Q: A tryptophan sits beside a phenylalanine in a loop of the target, an Imm21 family immunity protein from Actinomycetes.

The target's sequence is: MIPWVESGGGPLVVVPETSLRDWRGADPEDLDDEDDAARACAVDGFAGVVAVGQEGAQALVLGDDPATTCYVPEMRAFVRWNAAHNADSLINAARALVADPTAEWDDCGVWETDGPAVLMDAGEDGAQPWFGTLVPVMIEAGRWKILAALHEYPHTWVTVVRLLPHEQ

The starting minibinder is: SRRDGMTDEEVKMQPNILRPILQEIAEQLAELEDDDSEEAEELKKYLMKEYVFYRRAYVELKK

Here is the predicted structure of the unmutated complex.
């Protein structure tokens, strides 16, 4: 059974485990400070990258419309639930999209990680998670090109954010 | 979505409306900070999700 992260109404983030405690999420006490959640909200489009902490680590942001999301390791892809009867139908639609040589993908930049990461709500406190689900993202260290697509199939709308090795 | 028109809910998402909503959520969270009951914990979770939702709307308007 593949674990899913529900969105509370904003973006999700993928934060390297080694930097997880540096993601401080939402800080309601000071609206004038741009907290980490607000920086994630500022990402345009399907996906992007924001800094984590002060030493160059990067969070992958899954933006656009809020959606329940899982990570599918064999595709190195995040599958986002826009509409479907069930999870299997959604994941099957994602597989079909990835396999389709005519599919068009938006280039959302490059994400660098030093290894495994955690998928969670952008508002979550990485140092002391308390309100949402944390899902492990098994991925190798390196630079990853971010490709995203949304496609509507009969009865299924899926957004896929996939990671491909970035050639230097 | 990146819609052409505004819905009734999107009309509520003006900066002068959103900021008081965010401030009210922050005040409620502060009032609940020391309440460890099960009801308070569930309410805190709901409020944080609401905060992130309205914070996203606020950030979008400033783009």
């Amino acid at each position: 059974m593949i674990p899913w992260v529900e969105s509370g109404g904003g973006p999700l983030v993928v934060v390297p485990e080694t930097s997880l405690r540096d993601w401080r999420g939402a800080d309601p006490e000071d609206l004038d400070d741009e907290d980490d959640a607000a920086r994630a909200c500022a990402v345009d489009g399907f996906a992007g990258v924001v800094a984590v902490g002060q030493e160059g680590a990067q969070a992958l942001v899954l933006g656009d419309d809020p959606a329940t999301t899982c990570y599918v390791p064999e595709m190195r892809a995040f599958v986002r639930w826009n509409a479907a009867h069930n999870a299997d139908s959604l994941i099957n639609a994602a597989r079909a999209l990835v396999a389709d040589p005519t599919a068009e993908w938006d280039d959302c930049g490059v994400w660098e990680t030093d290894g495994p990461a955690v998928l969670m709500d952008a508002g979550e406190d990485g140092a002391q998670p308390w309100f949402g689900t944390l899902v492990p993202v098994m991925i190798e260290a390196g630079r990853w090109k971010i490709l995203a697509a949304l496609h509507e199939y009969p009865h299924t709308w899926v957004t896929v954010v996939r990671l491909l090795p970035h050639e230097q | 979505s990146r819609r052409d028109g505004m819905t009734d809910e999107e009309v509520k998402m003006q900066p002068n409306i959103l900021r008081p909503i965010l401030q009210e959520i922050a005040e409620q969270l502060a009032e609940l900070e020391d309440d460890d009951s099960e009801e308070a914990e569930e309410l805190k979770k709901y409020l944080m999700k609401e905060y992130v939702f309205y914070r996203r709307a606020y950030v979008e308007l400033k783009k």

How do they meet?

A: Every structure here, like every gain, loss or tie, is a computed estimate rather than a measurement. The binder's third helix lies against that aromatic pair, Trp130 and Phe131, and runs past the target's Gly8 and Gly9 to its Ala38 and Cys41. The binder's second helix meets an acidic target loop carrying Pro28 and Leu31.

Q: Ser1, at the binder's tip, has no stable contact. Does Ser1Tyr raise, lower or preserve predicted binding?

A: It lowers it. Tyr1 reaches the target's Ala83, Ala84 and His85, while binder Lys44 leaves target Trp130. Added contacts need not mean improvement, and the starting design remains the baseline.

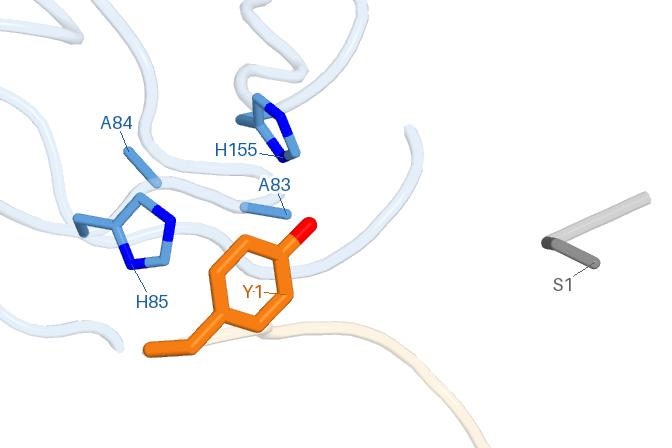
Ser1Tyr near target Ala83, Ala84 and His85, with the old side chain gray, the new one orange and target residues blue. Dashes in these pictures mark polar contacts in a single prediction; only those that persist from model to model count as bonds in the text.

Q: Tyr51, in the third helix, rests on the target's Ala26, Pro28 and Leu31. Does Tyr51Ile make a better binder?

A: No, it is predicted to be no different. Isoleucine keeps only Pro28, but binder Arg55 gains polar contacts along that loop, which may compensate.

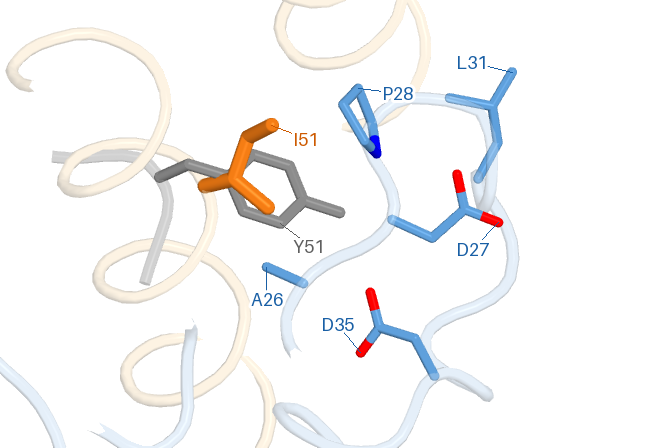
Tyr51Ile beside target Ala26, Pro28 and Leu31.

Q: What happens to affinity with Arg2Met, Lys45Glu and Tyr51Ala together? Arg2 has no regular partner, Lys45 lies on the target's aromatic pair, and Tyr51 covers its acidic loop.

A: Predicted affinity falls sharply, and no reliable binding arrangement emerges. Removing a ring and adding negative charge near an acidic target could both hurt, but neither is isolated.

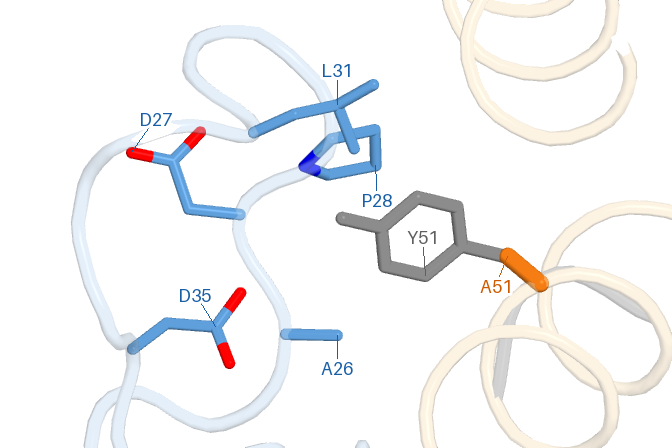
Tyr51Ala overlaid on the earlier pose, near target Ala26, Pro28 and Leu31.

Q: Arg55, in the third helix, touches the target's Leu31 and Ala38 and hydrogen-bonds to its backbone at Leu31 and Asp33. Does Arg55Ser outperform the baseline?

A: Yes, it is predicted to, and it becomes the baseline. Serine makes no lasting contact, so contacts do not explain the gain. Perhaps confining a long, charged side chain here costs more than its hydrogen bonds repay.

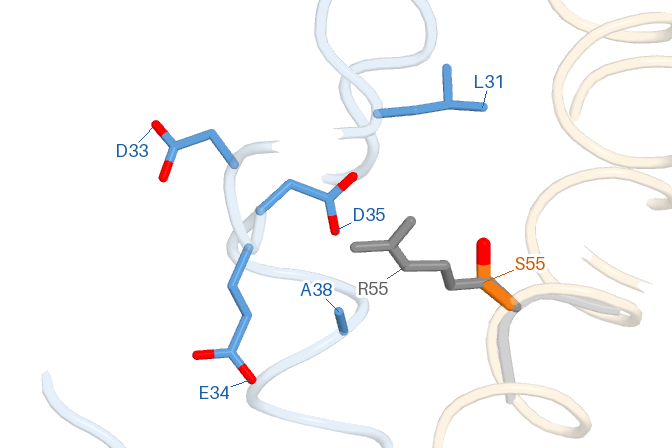
Arg55Ser near target Leu31, Asp33 and Ala38.

Q: The binder's terminal Lys63 contacts target Ala42 and forms a salt bridge with target Asp44. Does Lys63Arg strengthen, weaken or preserve binding?

A: It weakens predicted binding. Arginine keeps Ala42 and the salt bridge but loses close packing against Asp44, a small difference that hardly explains the result.

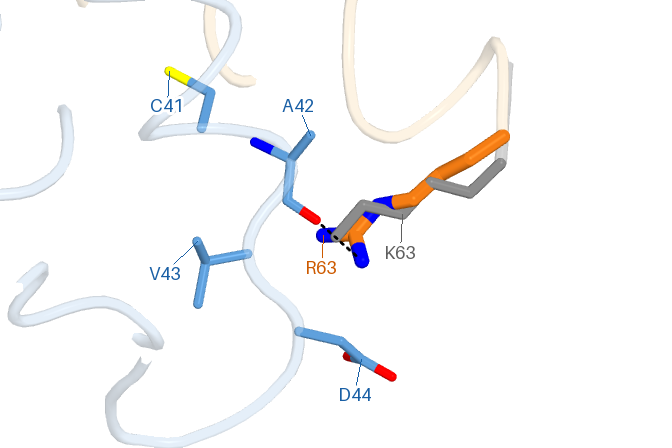
Lys63Arg beside target Ala42 and Asp44.

Q: Val52, in the third helix, only grazes the target's Gly10, Ala26, Asp121 and Gly123. Does Val52Ile improve the binder?

A: No, computed binding is much the same. Isoleucine reaches target Gly123 and Phe131, suggesting room for an extra carbon but little reward.

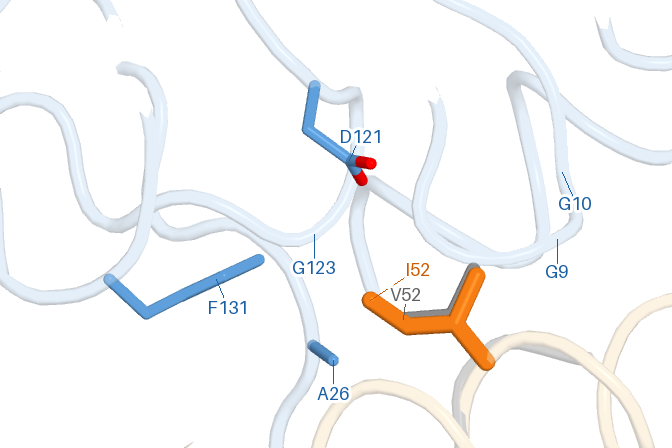
Val52Ile near target Gly123 and Phe131.

Q: Arg19 pairs with target Asp32, Leu22 brushes target Leu31, and Met48 nestles among target Pro28, Trp130 and Phe131. How does affinity respond to Arg19Lys, Leu22Arg and Met48Phe?

A: Predicted affinity drops steeply, leaving the binder's placement uncertain. A rigid ring may not fit where methionine bends, or the charge at 22 may disturb packing; the effects cannot be separated.

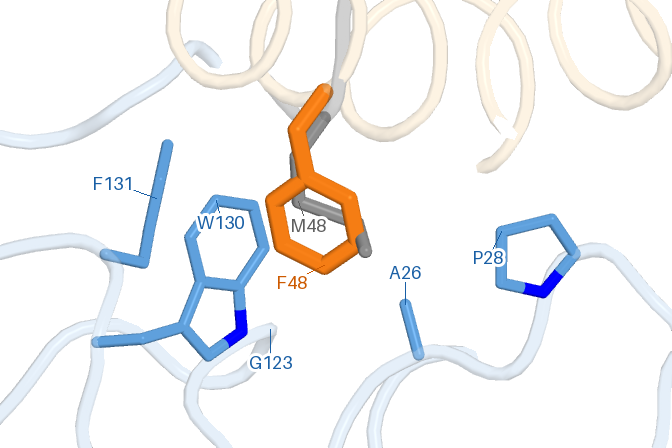
Met48Phe with target Pro28, Trp130 and Phe131.

Q: Arg56, in the third helix, touches the target's Cys41 and Pro66 and hydrogen-bonds to its Asp64 backbone. Does Arg56Tyr beat the baseline?

A: Yes, in predicted binding, and it is carried forward. The ring settles against the target's Gly8, Gly9, Gly10, Pro11, Cys41 and Asp121, with hydrogen bonds to Asp121 and the Gly123 backbone. Glycines leave their backbone exposed, which probably suits a flat ring.

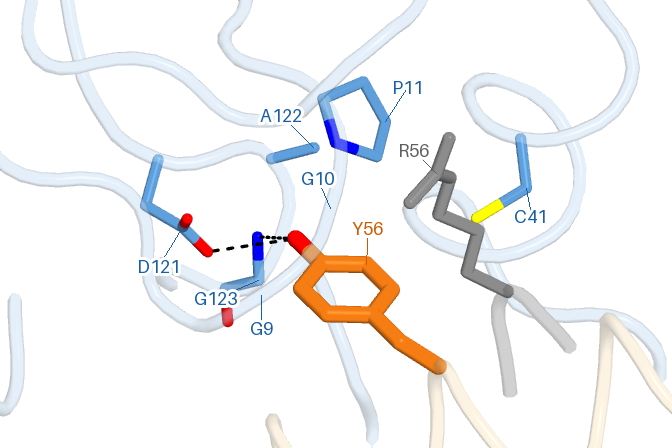
Arg56Tyr among target Gly9, Gly10, Pro11 and Asp121.

Q: Ala30 has no consistent contact, Ser55 skims target Ala26, and Val59 rests on target Ala38 and Cys41. Do Ala30Lys, Ser55Phe and Val59Gln raise, lower or preserve binding?

A: They raise predicted binding, and all three join the baseline. Lys30 forms a salt bridge with target Glu29, Phe55 covers target Ala26, Asp35, Ala37 and Ala38, and Gln59 keeps valine's partners. A ring over small alanines plausibly helps, but no single edit can take the credit.

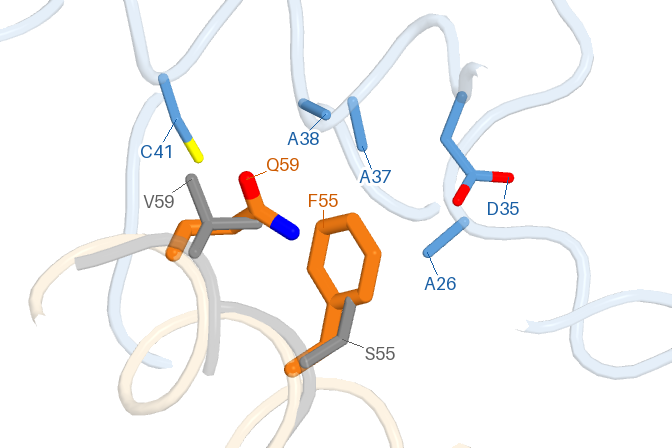
Ser55Phe and Val59Gln with target Ala26, Asp35, Ala37, Ala38 and Cys41.

Q: Lys45, in the third helix, now leans on target Phe131 alone. Does Lys45Arg make a better binder?

A: No, the prediction is about level. Arginine meets the same ring, so either long, positive side chain seems to serve.

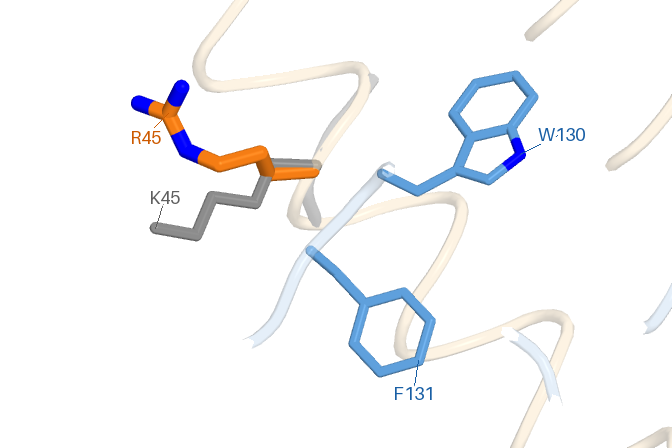
Lys45Arg beside target Trp130 and Phe131.

Q: Glu33, in the second helix, sits near the like charge of target Glu29. What happens to affinity with Glu33Lys?

A: Modelled affinity holds steady, although lysine forms a salt bridge with Glu29. Binder Lys30 already offers that residue a partner in the baseline, so another may add little.

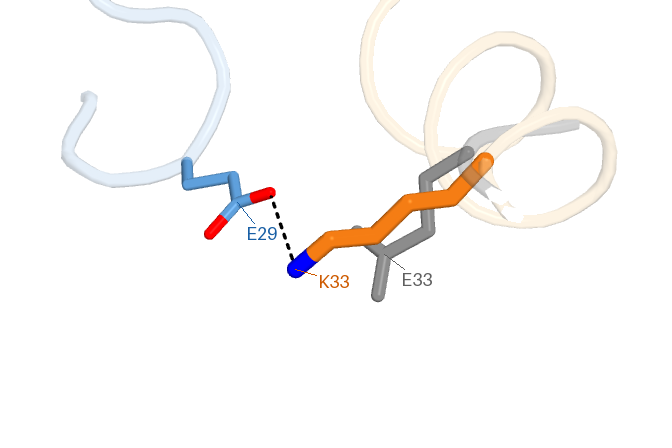
Glu33Lys near target Glu29.

Q: Lys44, in the third helix, just brushes target Trp130. Does Lys44Tyr outperform the baseline?

A: No, it is predicted to underperform. Tyrosine finds no stable partner, while binder Leu29 loses target Trp130 and binder Lys45 loses target Phe131. The ring may unsettle packing around the aromatic pair.

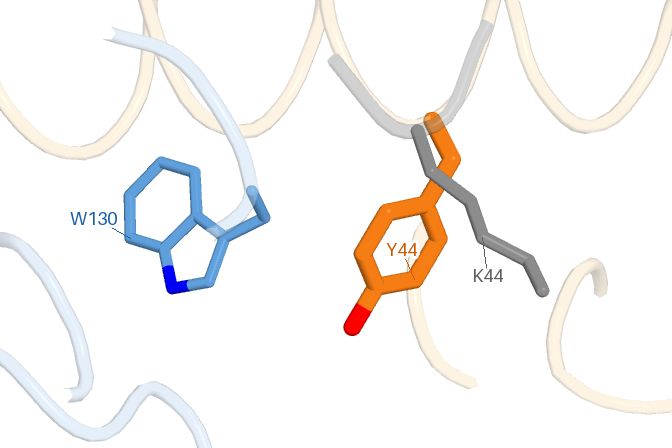
Lys44Tyr near target Trp130.

Q: Met13 lies in a binder loop without engaging the target. Does Met13Glu increase, reduce or preserve binding?

A: It preserves predicted binding, probably because glutamate also stays clear of the interface.

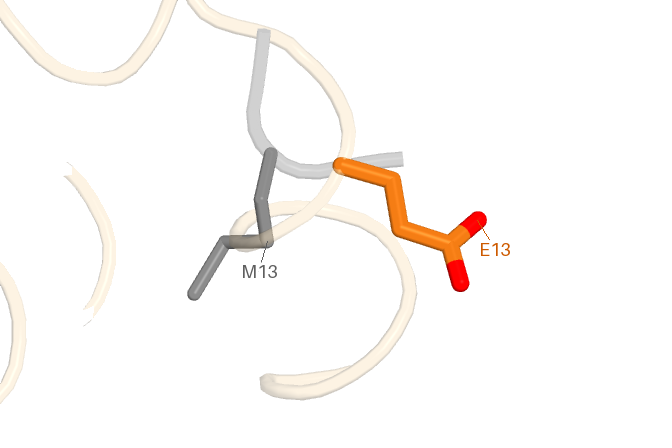
Met13Glu, with no target residue close enough to draw.

Q: Asn16 and Glu24, in the second helix, lack regular target partners, while Lys45 touches target Phe131. Do Asn16Ser, Glu24Asp and Lys45Arg improve the binder?

A: No, expected binding is about the same. Ser16 and Asp24 remain uninvolved and Arg45 keeps Phe131, consistent with Lys45Arg alone.

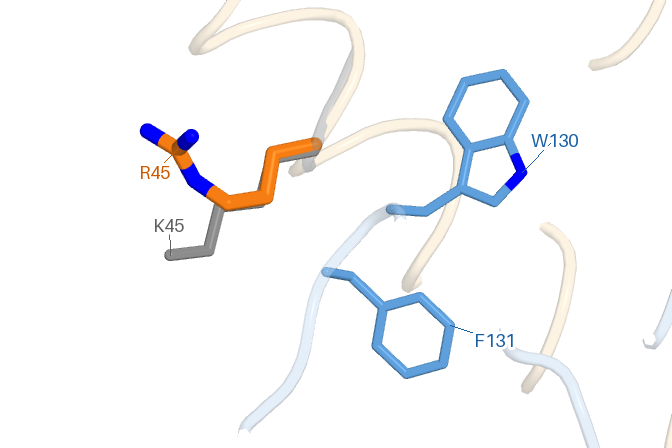
Lys45Arg in the combined variant, beside target Trp130 and Phe131.

Q: The binder's own Ala26 touches target Pro28, Val52 meets target Gly8 and Phe131, and Phe55 covers the target's alanine patch. What do Ala26Val, Val52His and Phe55Ile do to affinity?

A: Computed affinity falls a long way, with no dependable pose. Crowding at 26, a polar ring at 52 or the lost aromatic face at 55 could each contribute.

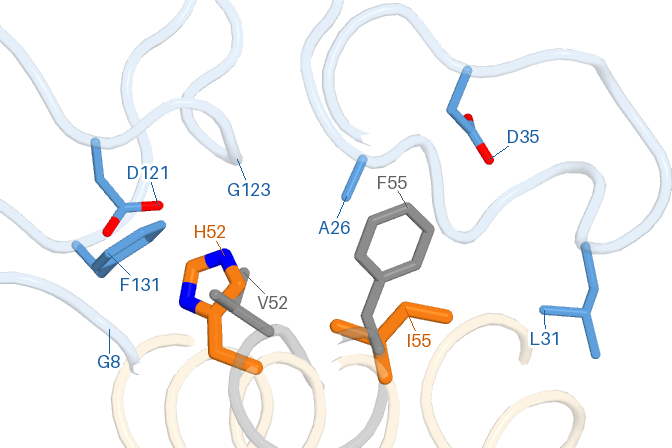
Val52His and Phe55Ile overlaid on the earlier pose, near target Gly8, Ala26, Asp35 and Phe131.

Q: Leu43, in the third helix, has no lasting target contact. Does Leu43Arg do better than the baseline?

A: No, they are predicted to perform alike. Arginine also finds no partner, suggesting that positive charge alone brings little.

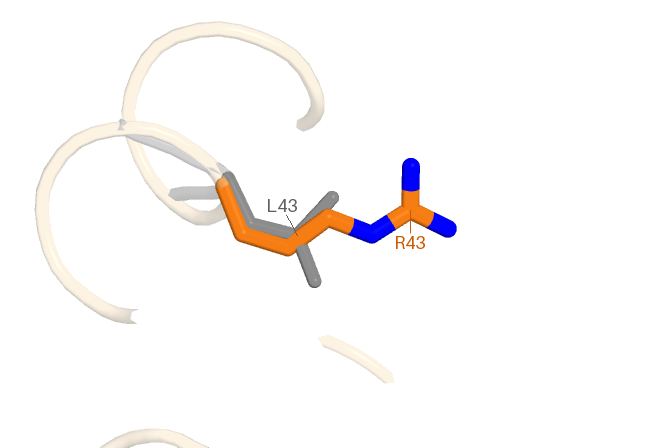
Leu43Arg, with no target residue near enough to show.

Q: Tyr56 lies on the target's glycine loop and hydrogen-bonds to its Asp121 and Gly123. Does Tyr56Phe raise, lower or preserve binding?

A: It preserves modelled binding. Phenylalanine loses both hydrogen bonds but still covers the target's Gly8 through Pro11 and Cys41, so the ring appears to matter more than the hydroxyl. The baseline keeps tyrosine.

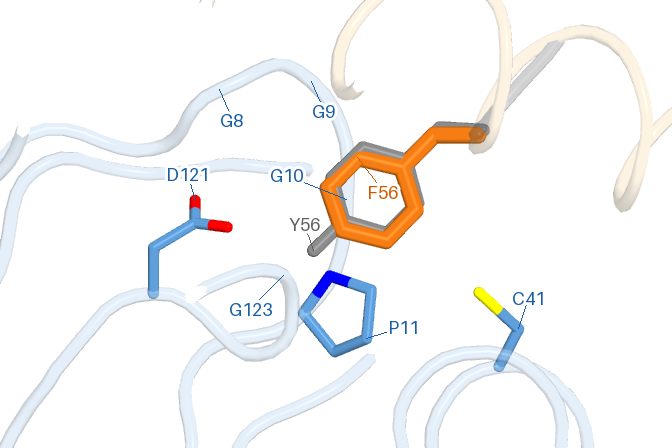
Tyr56Phe against target Gly8 through Pro11 and Cys41.

Q: Does Tyr56Gln, at that same glycine loop, make a better binder?

A: No, a worse one by prediction. Glutamine touches only target Gly9 and Gly10. Like arginine, it is flexible and polar, and probably cannot match an aromatic ring's broad contact.

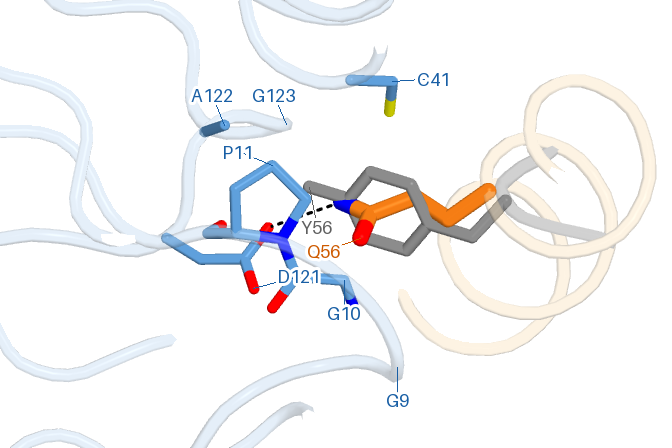
Tyr56Gln near target Gly9, Gly10 and Asp121.

Q: Which design is best overall?

A: The one carrying Ala30Lys, Arg55Phe, Arg56Tyr and Val59Gln, which is predicted to bind far better than the start.

Its sequence is: SRRDGMTDEEVKMQPNILRPILQEIAEQLKELEDDDSEEAEELKKYLMKEYVFYFYAYQELKK

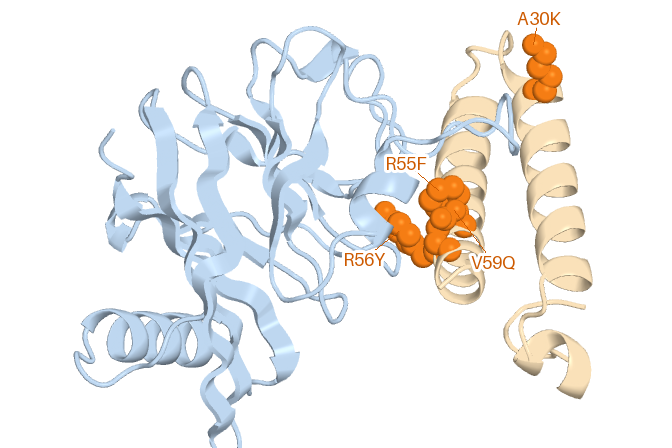
The final complex, with the target pale blue, the binder pale orange and side chains changed from the start as orange spheres.

Q: What does this target want from a binder?

A: The predictions favor an aromatic ring, tyrosine or phenylalanine, at binder position 56, against the target's glycine loop. At 55, serine beats arginine, and phenylalanine over the target's alanines does better still when accompanied by Lys30 and Gln59.

The best design also keeps Met48 against the target's Pro28 and aromatic pair, a long positive side chain at 45, and valine at 52, where isoleucine serves equally. Its Arg19, Leu22, Ala26, Leu29 and Tyr51 line the target's acidic loop, though their individual importance is mostly unresolved.

The predictions disfavor arginine or glutamine at 56, tyrosine at 1 or 44, and arginine at 63. The largest losses come when several interface residues change together, although one such combination helps. Added charge away from the interface, or a further lysine facing target Glu29, brings no predicted gain.